User: The target is a SLAP domain-containing protein from an unclassified Psychrobacillus, possibly just one domain of it, and the binder is a nanobody. What is the site like?

Target sequence: MQQLKFEPSWNKAVAAKDREQIERIFRRTKNHVNKDILFSPIRVAINHKKEFLATVLIHNFTSQELAFNNTRLVYTMENELVAEHVFTVPALTLPPETSMPWTFIFPTHNYVEEIPSLEGNLRIEGPKST

Starting nanobody: QVQLQESGGGLVQAGGSLRLSCAKSGRTDDIRVTGWFRQAPGKEREFVAAINDHLGYTNYADSVKGRFTILRDKGMNTAYLQMNSLEPEDTAVYYCAASRRLRGRSREWDFWGQGTQVTVSS

Structure prediction before any mutation:
């Protein structure tokens, strides 16, 4: 059964309103038939350093631990590439059948200057078969 | 630093096809996107198509979707614009552009070619 967990520092810092939103998104998205990795969007923003922040609920629907080591993530809107970056996040490890919220930060030159208001999607860009 | 040379423009009848080429030279190993813009007489330069050099993602202006295809040949450092079902409204000077940072549809790209004329007659 899929479980919702928060990284410990997230758990201490998250506002009650944001926790409620994440819990609603989890309840809406936890029932998935495929054994894969999905990202449910929560919010996006540009910070004062001109970085693109993508906050998502990471779903590990697999039976294996999920880690982010040299992992390329792409953010798309209407199937067009908006952001990409290679992440190594030692603090971020998801047990099997676990969902966790996380904010991925894309550096200034790794996202397009025209970010549409439409909701986008994060995914892992892995090795491709033909 | 980076030079762009377009070729393949010309006169073509409506309904016809052309293939534009953009050869890139200089320090091209960190180019992240390559694209095409066009400018018709009396109009502002507009986005046509782009391809991410490393990842291969494409995007297209709505006016050309389904008719134009952007392609790349990584070994030749060349991008192509295959233009099918050409219409008189496609008449313009076509410019190749490239950037070292991710770019969408804006006109603020780093490097530009000289342009090649495409004329579509009815």
């Amino acid at each position: 059964m899929q479980q919702l967990k928060f990284e410990p520092s997230w758990n201490k810092a998250v506002a009650a309103k944001d926790r409620e939103q994440i819990e609603r998104i989890f309840r809406r998205t936890k029932n998935h038939v495929n054994k894969d990795i999905l990202f449910s969007p929560i919010r996006v923003a540009i910070n004062h350093k001109k970085e693109f922040l993508a906050t998502v609920l990471i779903h590990n629907f697999t039976s294996q631990e999920l880690a982010f080591n040299n992992t390329r993530l792409v953010y798309t809107m209407e199937n067009e590439l908006v952001a990409e970056h290679v992440f190594t996040v030692p603090a971020l490890t998801l047990p099997p059948e676990t969902s966790m919220p996380w904010t991925f930060i894309f550096p200034t030159h790794n996202y397009v200057e025209e970010i549409p208001s439409l909701e986008g999607n994060l995914r892992i860009e892995g090795p491709k078969s033909t | 630093q980076v030079q762009l040379q377009e070729s393949g423009g010309g006169l073509v009848q409506a309904g016809g096809s052309l293939r534009l080429s953009c050869a890139k030279s200089g320090r091209t190993d960190d180019i992240r996107v390559t694209g095409w813009f066009r400018q018709a007489p009396g109009k502002e330069r507009e986005f046509v198509a782009a391809i991410n050099d490393h990842l291969g993602y494409t995007n297209y202006a709505d006016s050309v979707k389904g008719r134009f295809t952007i392609l790349r040949d990584k070994g030749m450092n060349t991008a192509y614009l295959q233009m099918n079902s050409l219409e008189p409204e496609d008449t313009a000077v076509y410019y190749c552009a490239a950037s070292r940072r991710l770019r969408g549809r804006s006109r603020e790209w780093d490097f530009w070619g000289q342009g090649t004329q495409v004329t579509v007659s009815s």

Reply: The site spans strands and loops, mixing hydrophobic side chains with many glutamates and a few basic residues. All structures and outcomes here are computed predictions, with nothing measured in a lab. Numbering runs sequentially along each chain, not by an antibody scheme.

In the nanobody's CDR1, R32 forms a salt bridge with target E84 and hydrogen bonds with target N110 and the backbone of H109. CDR2 lies against the strands around target L81, while CDR3 follows the target loop from H109 to E113.

User: What happens in the nanobody with L to S at position 102, R to S at 103 and G to K at 104?

Reply: This candidate ranks far lower than the starting design, which is our reference. In the reference, binder L102 rests against target A83, N110 and Y111, and binder R103 pairs with target E113. The candidate has no reliable pose, but serines would plausibly give up both the hydrophobic contact and the charge pair.

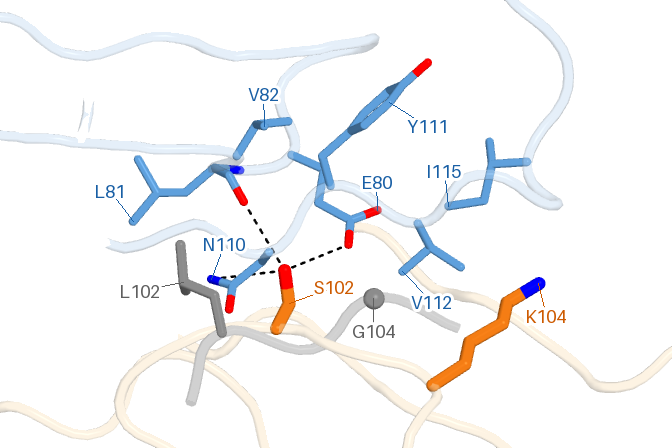
L to S at 102 and G to K at 104 near target V82, N110 and Y111, with old side chains gray, new ones orange and target residues blue. Here and below, any dashes link polar atoms that lie close in one sampled model; the text goes by what most predictions agree on, which may be fewer bonds.

User: And L to I at position 55 with G to S at 104?

Reply: The modelled interface deteriorates sharply. Binder L55 normally lies against target R72 and E84, while binder G104 only grazes target V112 and E113. Isoleucine branches closer to the backbone and serine is less flexible than glycine, so either might disturb the fit, but there is no dependable structure to check.

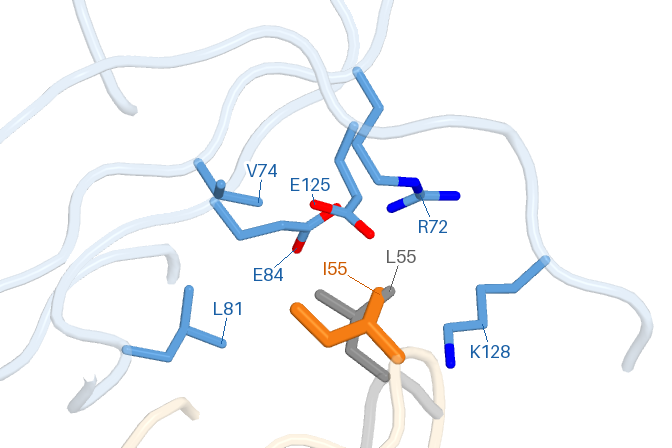
L to I at 55, beside target R72, L81 and E84.

User: What about Y to R at position 57 and R to Y at 101?

Reply: Together they are predicted to diminish binding greatly. In the reference, binder Y57 sits on target T76, L81 and R123 and hydrogen bonds to R123 and E125, while binder R101 hydrogen bonds to target H109. The new contacts are uncertain, though an arginine at 57 could be repelled by target R123.

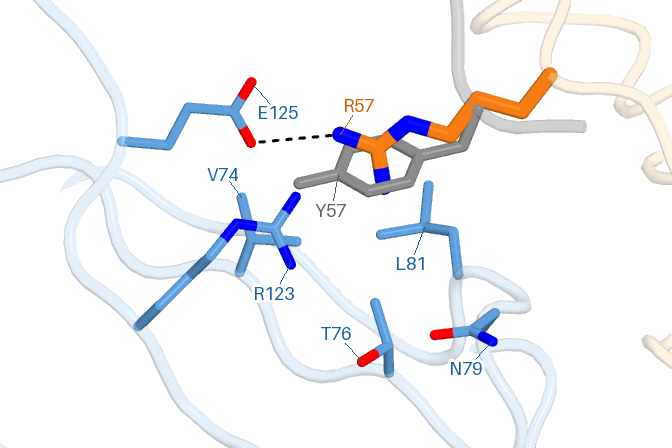
Y to R at 57, among target T76, L81, R123 and E125.

User: How does Y to F at position 57 fare with N to S at 59?

Reply: It ranks far lower, with no trustworthy placement. Phenylalanine keeps the ring but lacks the hydroxyl for hydrogen bonding to target R123 and E125. That may be the cost, although shortening binder N59 could also remove its contact with target E80.

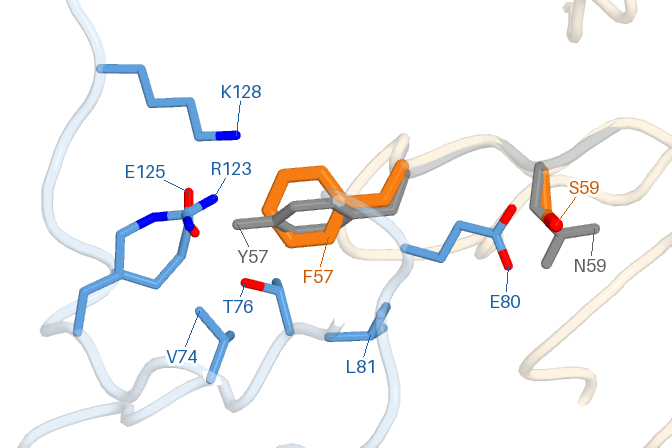
Y to F at 57 and N to S at 59, laid onto the reference pose near target E80, R123 and E125.

User: Take L to S at position 102, G to R at 104 and R to H at 105.

Reply: That set is predicted to be very damaging, and the pose is unresolved. Serine would shrink the hydrophobic contact of binder L102, and a mostly neutral histidine would poorly replace the salt bridge from binder R105 to target E80. The effect of each mutation cannot be separated.

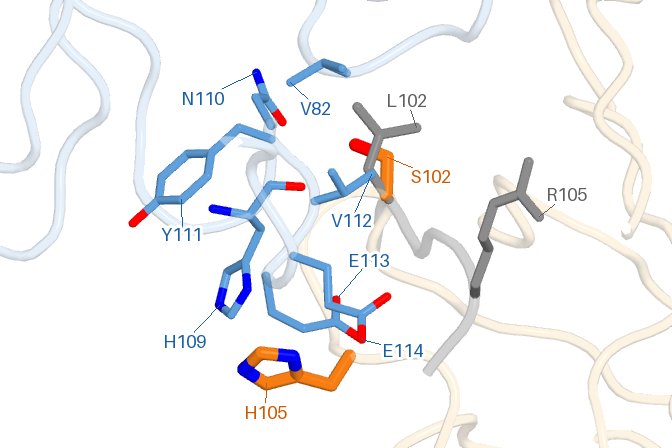
L to S at 102 and R to H at 105, overlaid on the reference pose by target N110, Y111 and E113.

User: What of L to G at position 55, Y to P at 57 and R to Q at 103?

Reply: The modelled interface deteriorates badly, leaving no clear pose. Glycine and proline would remove much of the surface that CDR2 lays on the target strands, and may reshape the loop. Glutamine also lacks the charge that binder R103 offers target E113.

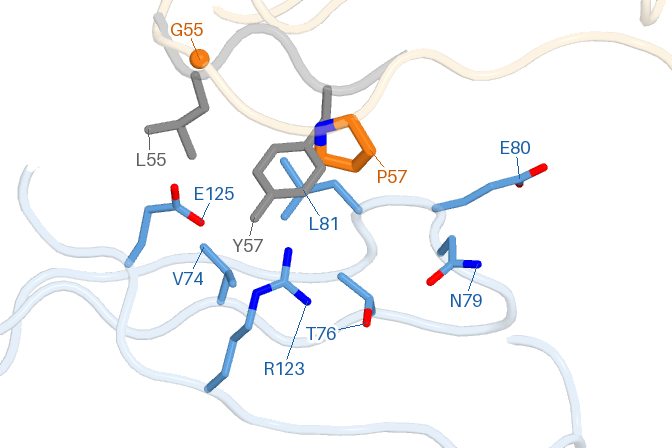
Y to P at 57 and L to G at 55, placed on the reference pose near target T76, L81 and R123.

User: And Y to W at position 57 alone?

Reply: This candidate ranks far lower and cannot be placed with confidence. As a lone mutation, it shows that being aromatic is not enough here. Tryptophan is bulkier and has no hydroxyl, so it probably cannot match tyrosine's fit on target T76 and L81 while bonding to R123 and E125.

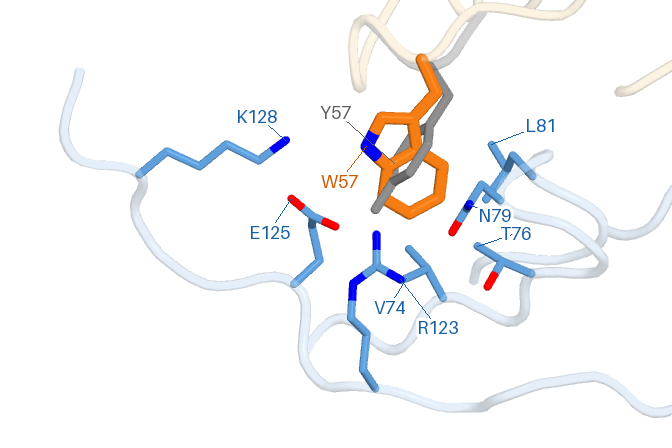
Y to W at 57, laid onto the reference pose among target T76, L81, R123 and E125.

User: What follows from L to H at position 55 and Y to Q at 57?

Reply: Predicted binding diminishes steeply. Both original side chains lie against the target strands, and the more polar replacements may cover the area around target L81 poorly. That is an inference, since no reliable arrangement emerges.

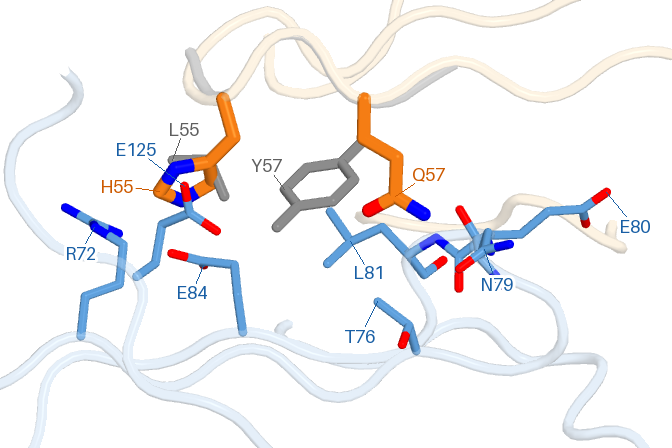
Y to Q at 57 and L to H at 55, overlaid on the reference pose near target R72, L81 and E84.

User: How about W to Y at position 109 of the nanobody?

Reply: The modelled interface improves, and this candidate becomes the reference. Neither tryptophan nor tyrosine at this CDR3 position keeps a steady contact with the target, so the contacts do not explain the gain.

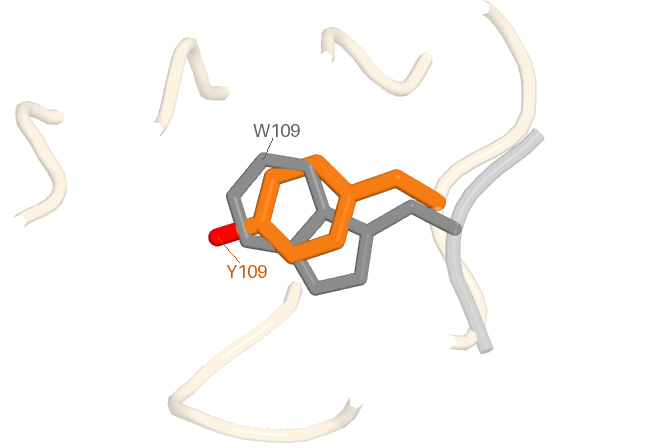
W to Y at binder position 109, with no target residue close enough to draw.

User: Consider Y to Q at position 57, G to Y at 104 and R to Y at 105.

Reply: It ranks far below the new reference, with an uncertain pose. Glutamine removes the ring that binder Y57 sets against the target strands, and tyrosine at 105 cannot keep the salt bridge to target E80. The lone tryptophan result makes position 57 a suspect, but the CDR3 mutations may contribute.

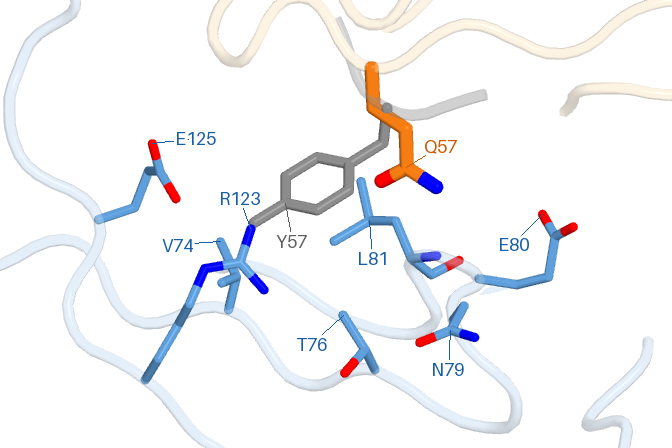
Y to Q at 57, near target T76, L81, R123 and E125.

User: What about D to W at position 53, R to Y at 105 and E to D at 108?

Reply: These are predicted to boost binding, and all are carried into the reference. Binder Y105 replaces the salt bridge to target E80 with a hydrogen bond and close contact, and its backbone bonds to target E113. The backbone of binder S106 also gains a bond to E113, while binder R103 loses its salt bridge there.

Binder E108 sits near target E113 before the change, so the shorter aspartate may ease repulsion between like charges. Position 53 has no lasting target contact either way. No single mutation can take the credit.

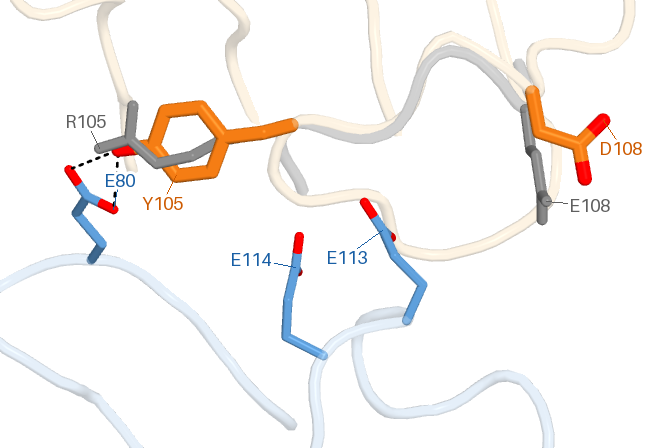
R to Y at 105 and E to D at 108, with target E80, E113 and E114.

User: And L to K at position 102, G to S at 104 and Y to E at 105?

Reply: The combination is predicted to be severely damaging, and it yields no dependable pose. Lysine would put a charge where binder L102 nestles against target A83, N110 and Y111. Glutamate at 105 would face target E80, probably turning a hydrogen bond into repulsion.

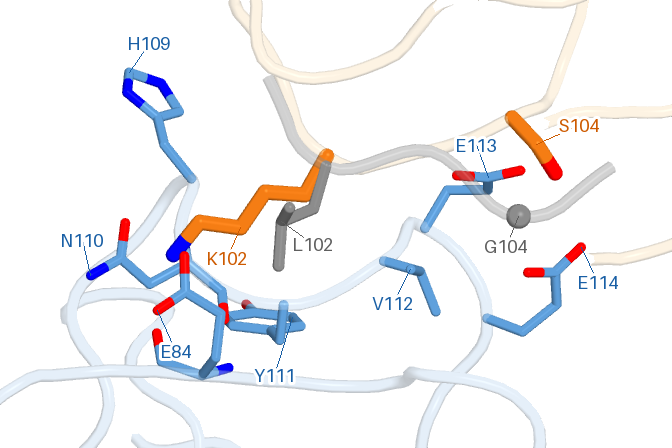
L to K at 102 and G to S at 104, placed on the reference pose by target N110, Y111 and E113.

User: How do L to R at position 55, R to I at 101 and R to W at 103 do?

Reply: They rank far lower, and their contacts are unresolved. Arginine at 55 would bring positive charge close to target R72, and an isoleucine side chain cannot hydrogen bond to target H109 as binder R101 does. Binder R103 only brushes the target in this reference, though tryptophan's bulk could still matter.

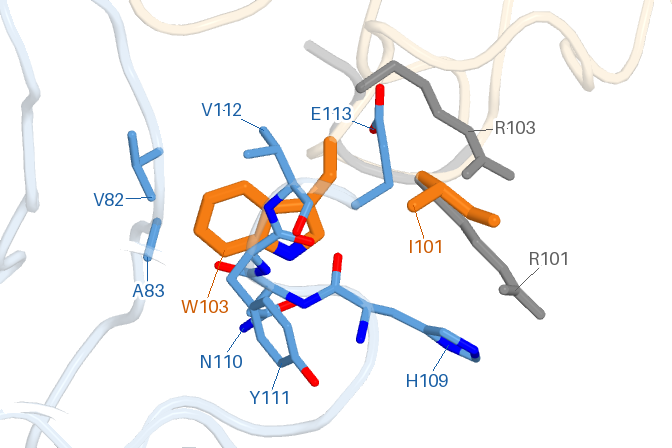
R to W at 103 and R to I at 101, laid onto the reference pose near target H109, V112 and E113.

User: What of R to S at position 101, R to F at 103 and S to T at 106?

Reply: The modelled interface deteriorates greatly, with no convincing placement. Serine may be too short to reach target H109, and threonine could crowd the spot where binder S106 meets target E113. Losing both arginines also removes positive charge near an acidic surface.

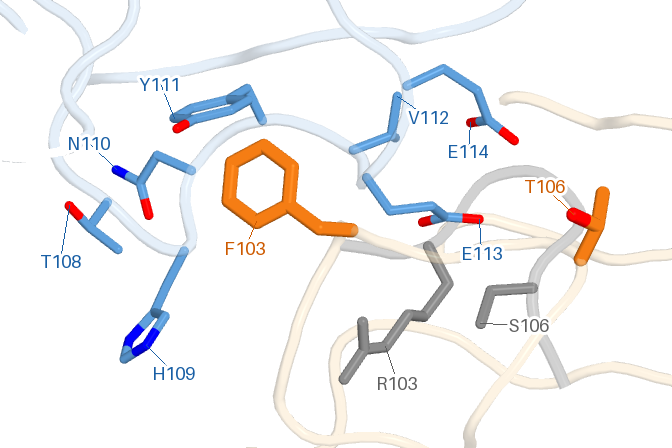
R to F at 103 and S to T at 106, overlaid on the reference pose beside target V112, E113 and E114.

User: And N to V at position 52 with G to R at 104?

Reply: This pair is predicted to be advantageous and joins the reference. Glycine at 104 offers a backbone hydrogen bond to target E113. Arginine keeps it, adds salt bridges to target E78, E80 and E114, bonds to the backbone of target M77, and lies along target V82 and V112. Binder V52 touches target L81, as asparagine does.

Nearby, binder L102 shifts from target A83 to V112, and binder Y105 no longer leans on target E80 but keeps its hydrogen bond. Arginine in this acidic cluster looks like the main gain, although valine arrives with it. The same arginine appears in the much lower-ranked candidate with S102 and H105, so its surroundings probably matter.

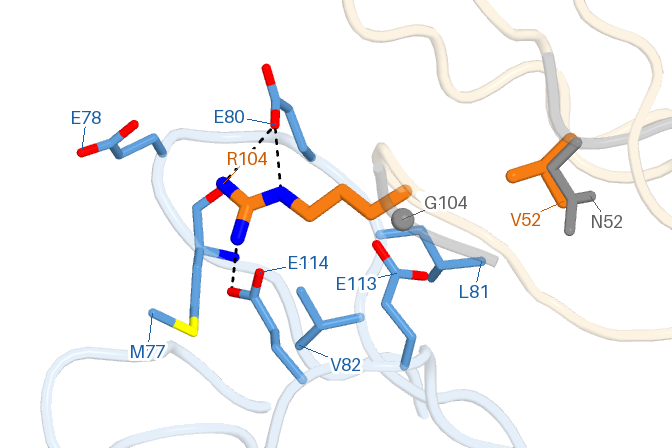
G to R at 104 and N to V at 52, with target M77, E78, E80, L81 and E114.

User: What happens with V to T at position 33, V to H at 52 and H to R at 54?

Reply: The candidate ranks far lower and has no reliable pose. Binder positions 33 and 54 make no steady target contact in the reference, whereas V52 touches target L81. Histidine may be too large for a spot that accepts asparagine or valine, though the other mutations could alter loop shape.

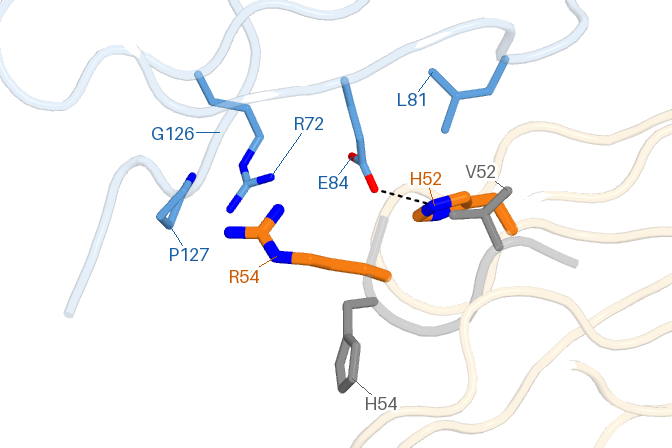
V to H at 52 and H to R at 54, near target R72, L81 and E84.

User: How about R to K at position 104 alone?

Reply: It is predicted to diminish binding greatly. Lysine keeps the salt bridge to target E80, the contact with V112 and the backbone bond to E113, but loses target E78, E114, M77 and V82. Binder Y57 also sits less snugly by target V74 and E125, and a regained backbone bond from binder L102 to target H109 does not compensate. Charge alone seems insufficient: arginine's broad guanidinium group can reach several partners at once.

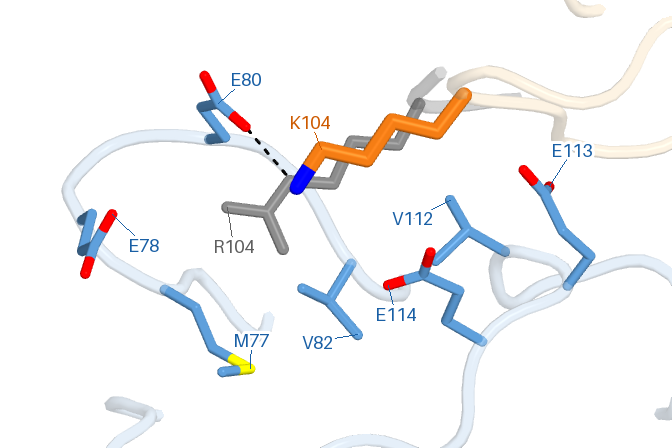
R to K at 104, among target M77, E78, E80 and E114.

User: And L to Y at position 55 with L to G at 102?

Reply: The modelled interface deteriorates heavily, leaving the pose uncertain. Glycine removes the side chain that binder L102 rests on target N110, Y111 and V112. Tyrosine may also be too bulky where binder L55 fits against target R72, L81 and E84.

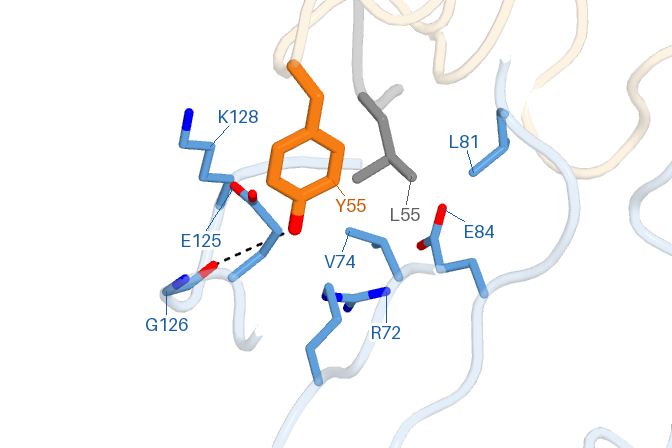
L to Y at 55, beside target R72, L81 and E84.

User: Which design ranks highest overall?

Reply: It is the reference carrying N to V at position 52, D to W at 53, G to R at 104, R to Y at 105, E to D at 108 and W to Y at 109. It ranks far higher than the start, and its predicted interface is confident.

Final nanobody: QVQLQESGGGLVQAGGSLRLSCAKSGRTDDIRVTGWFRQAPGKEREFVAAIVWHLGYTNYADSVKGRFTILRDKGMNTAYLQMNSLEPEDTAVYYCAASRRLRRYSRDYDFWGQGTQVTVSS

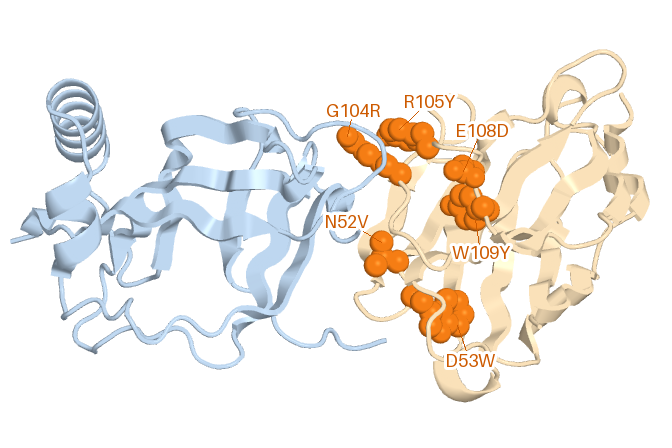
The whole final complex, with the target pale blue, the binder pale orange and side chains that differ from the start as orange spheres.

User: So what does this target want from a binder?

Reply: The predictions favor arginine at binder position 104, reaching target E78, E80 and E114, and tyrosine at 57, covering the strands while bonding to target R123 and E125. These have the clearest support, since lysine and tryptophan, respectively, each rank far lower on their own.

They also favor leucines at binder positions 55 and 102, a compact residue at 52, arginine at 101 against target H109 and tyrosine at 105 bonding to target E80, though that evidence comes from combined mutations. The binder backbone from 104 to 106 holds target E113, and binder R32 pairs with target E84 but is never varied.

The predictions argue against shrinking the hydrophobic contacts or making them polar, placing like charges beside the target's glutamates or arginines, and assuming that a similar side chain will do the same job.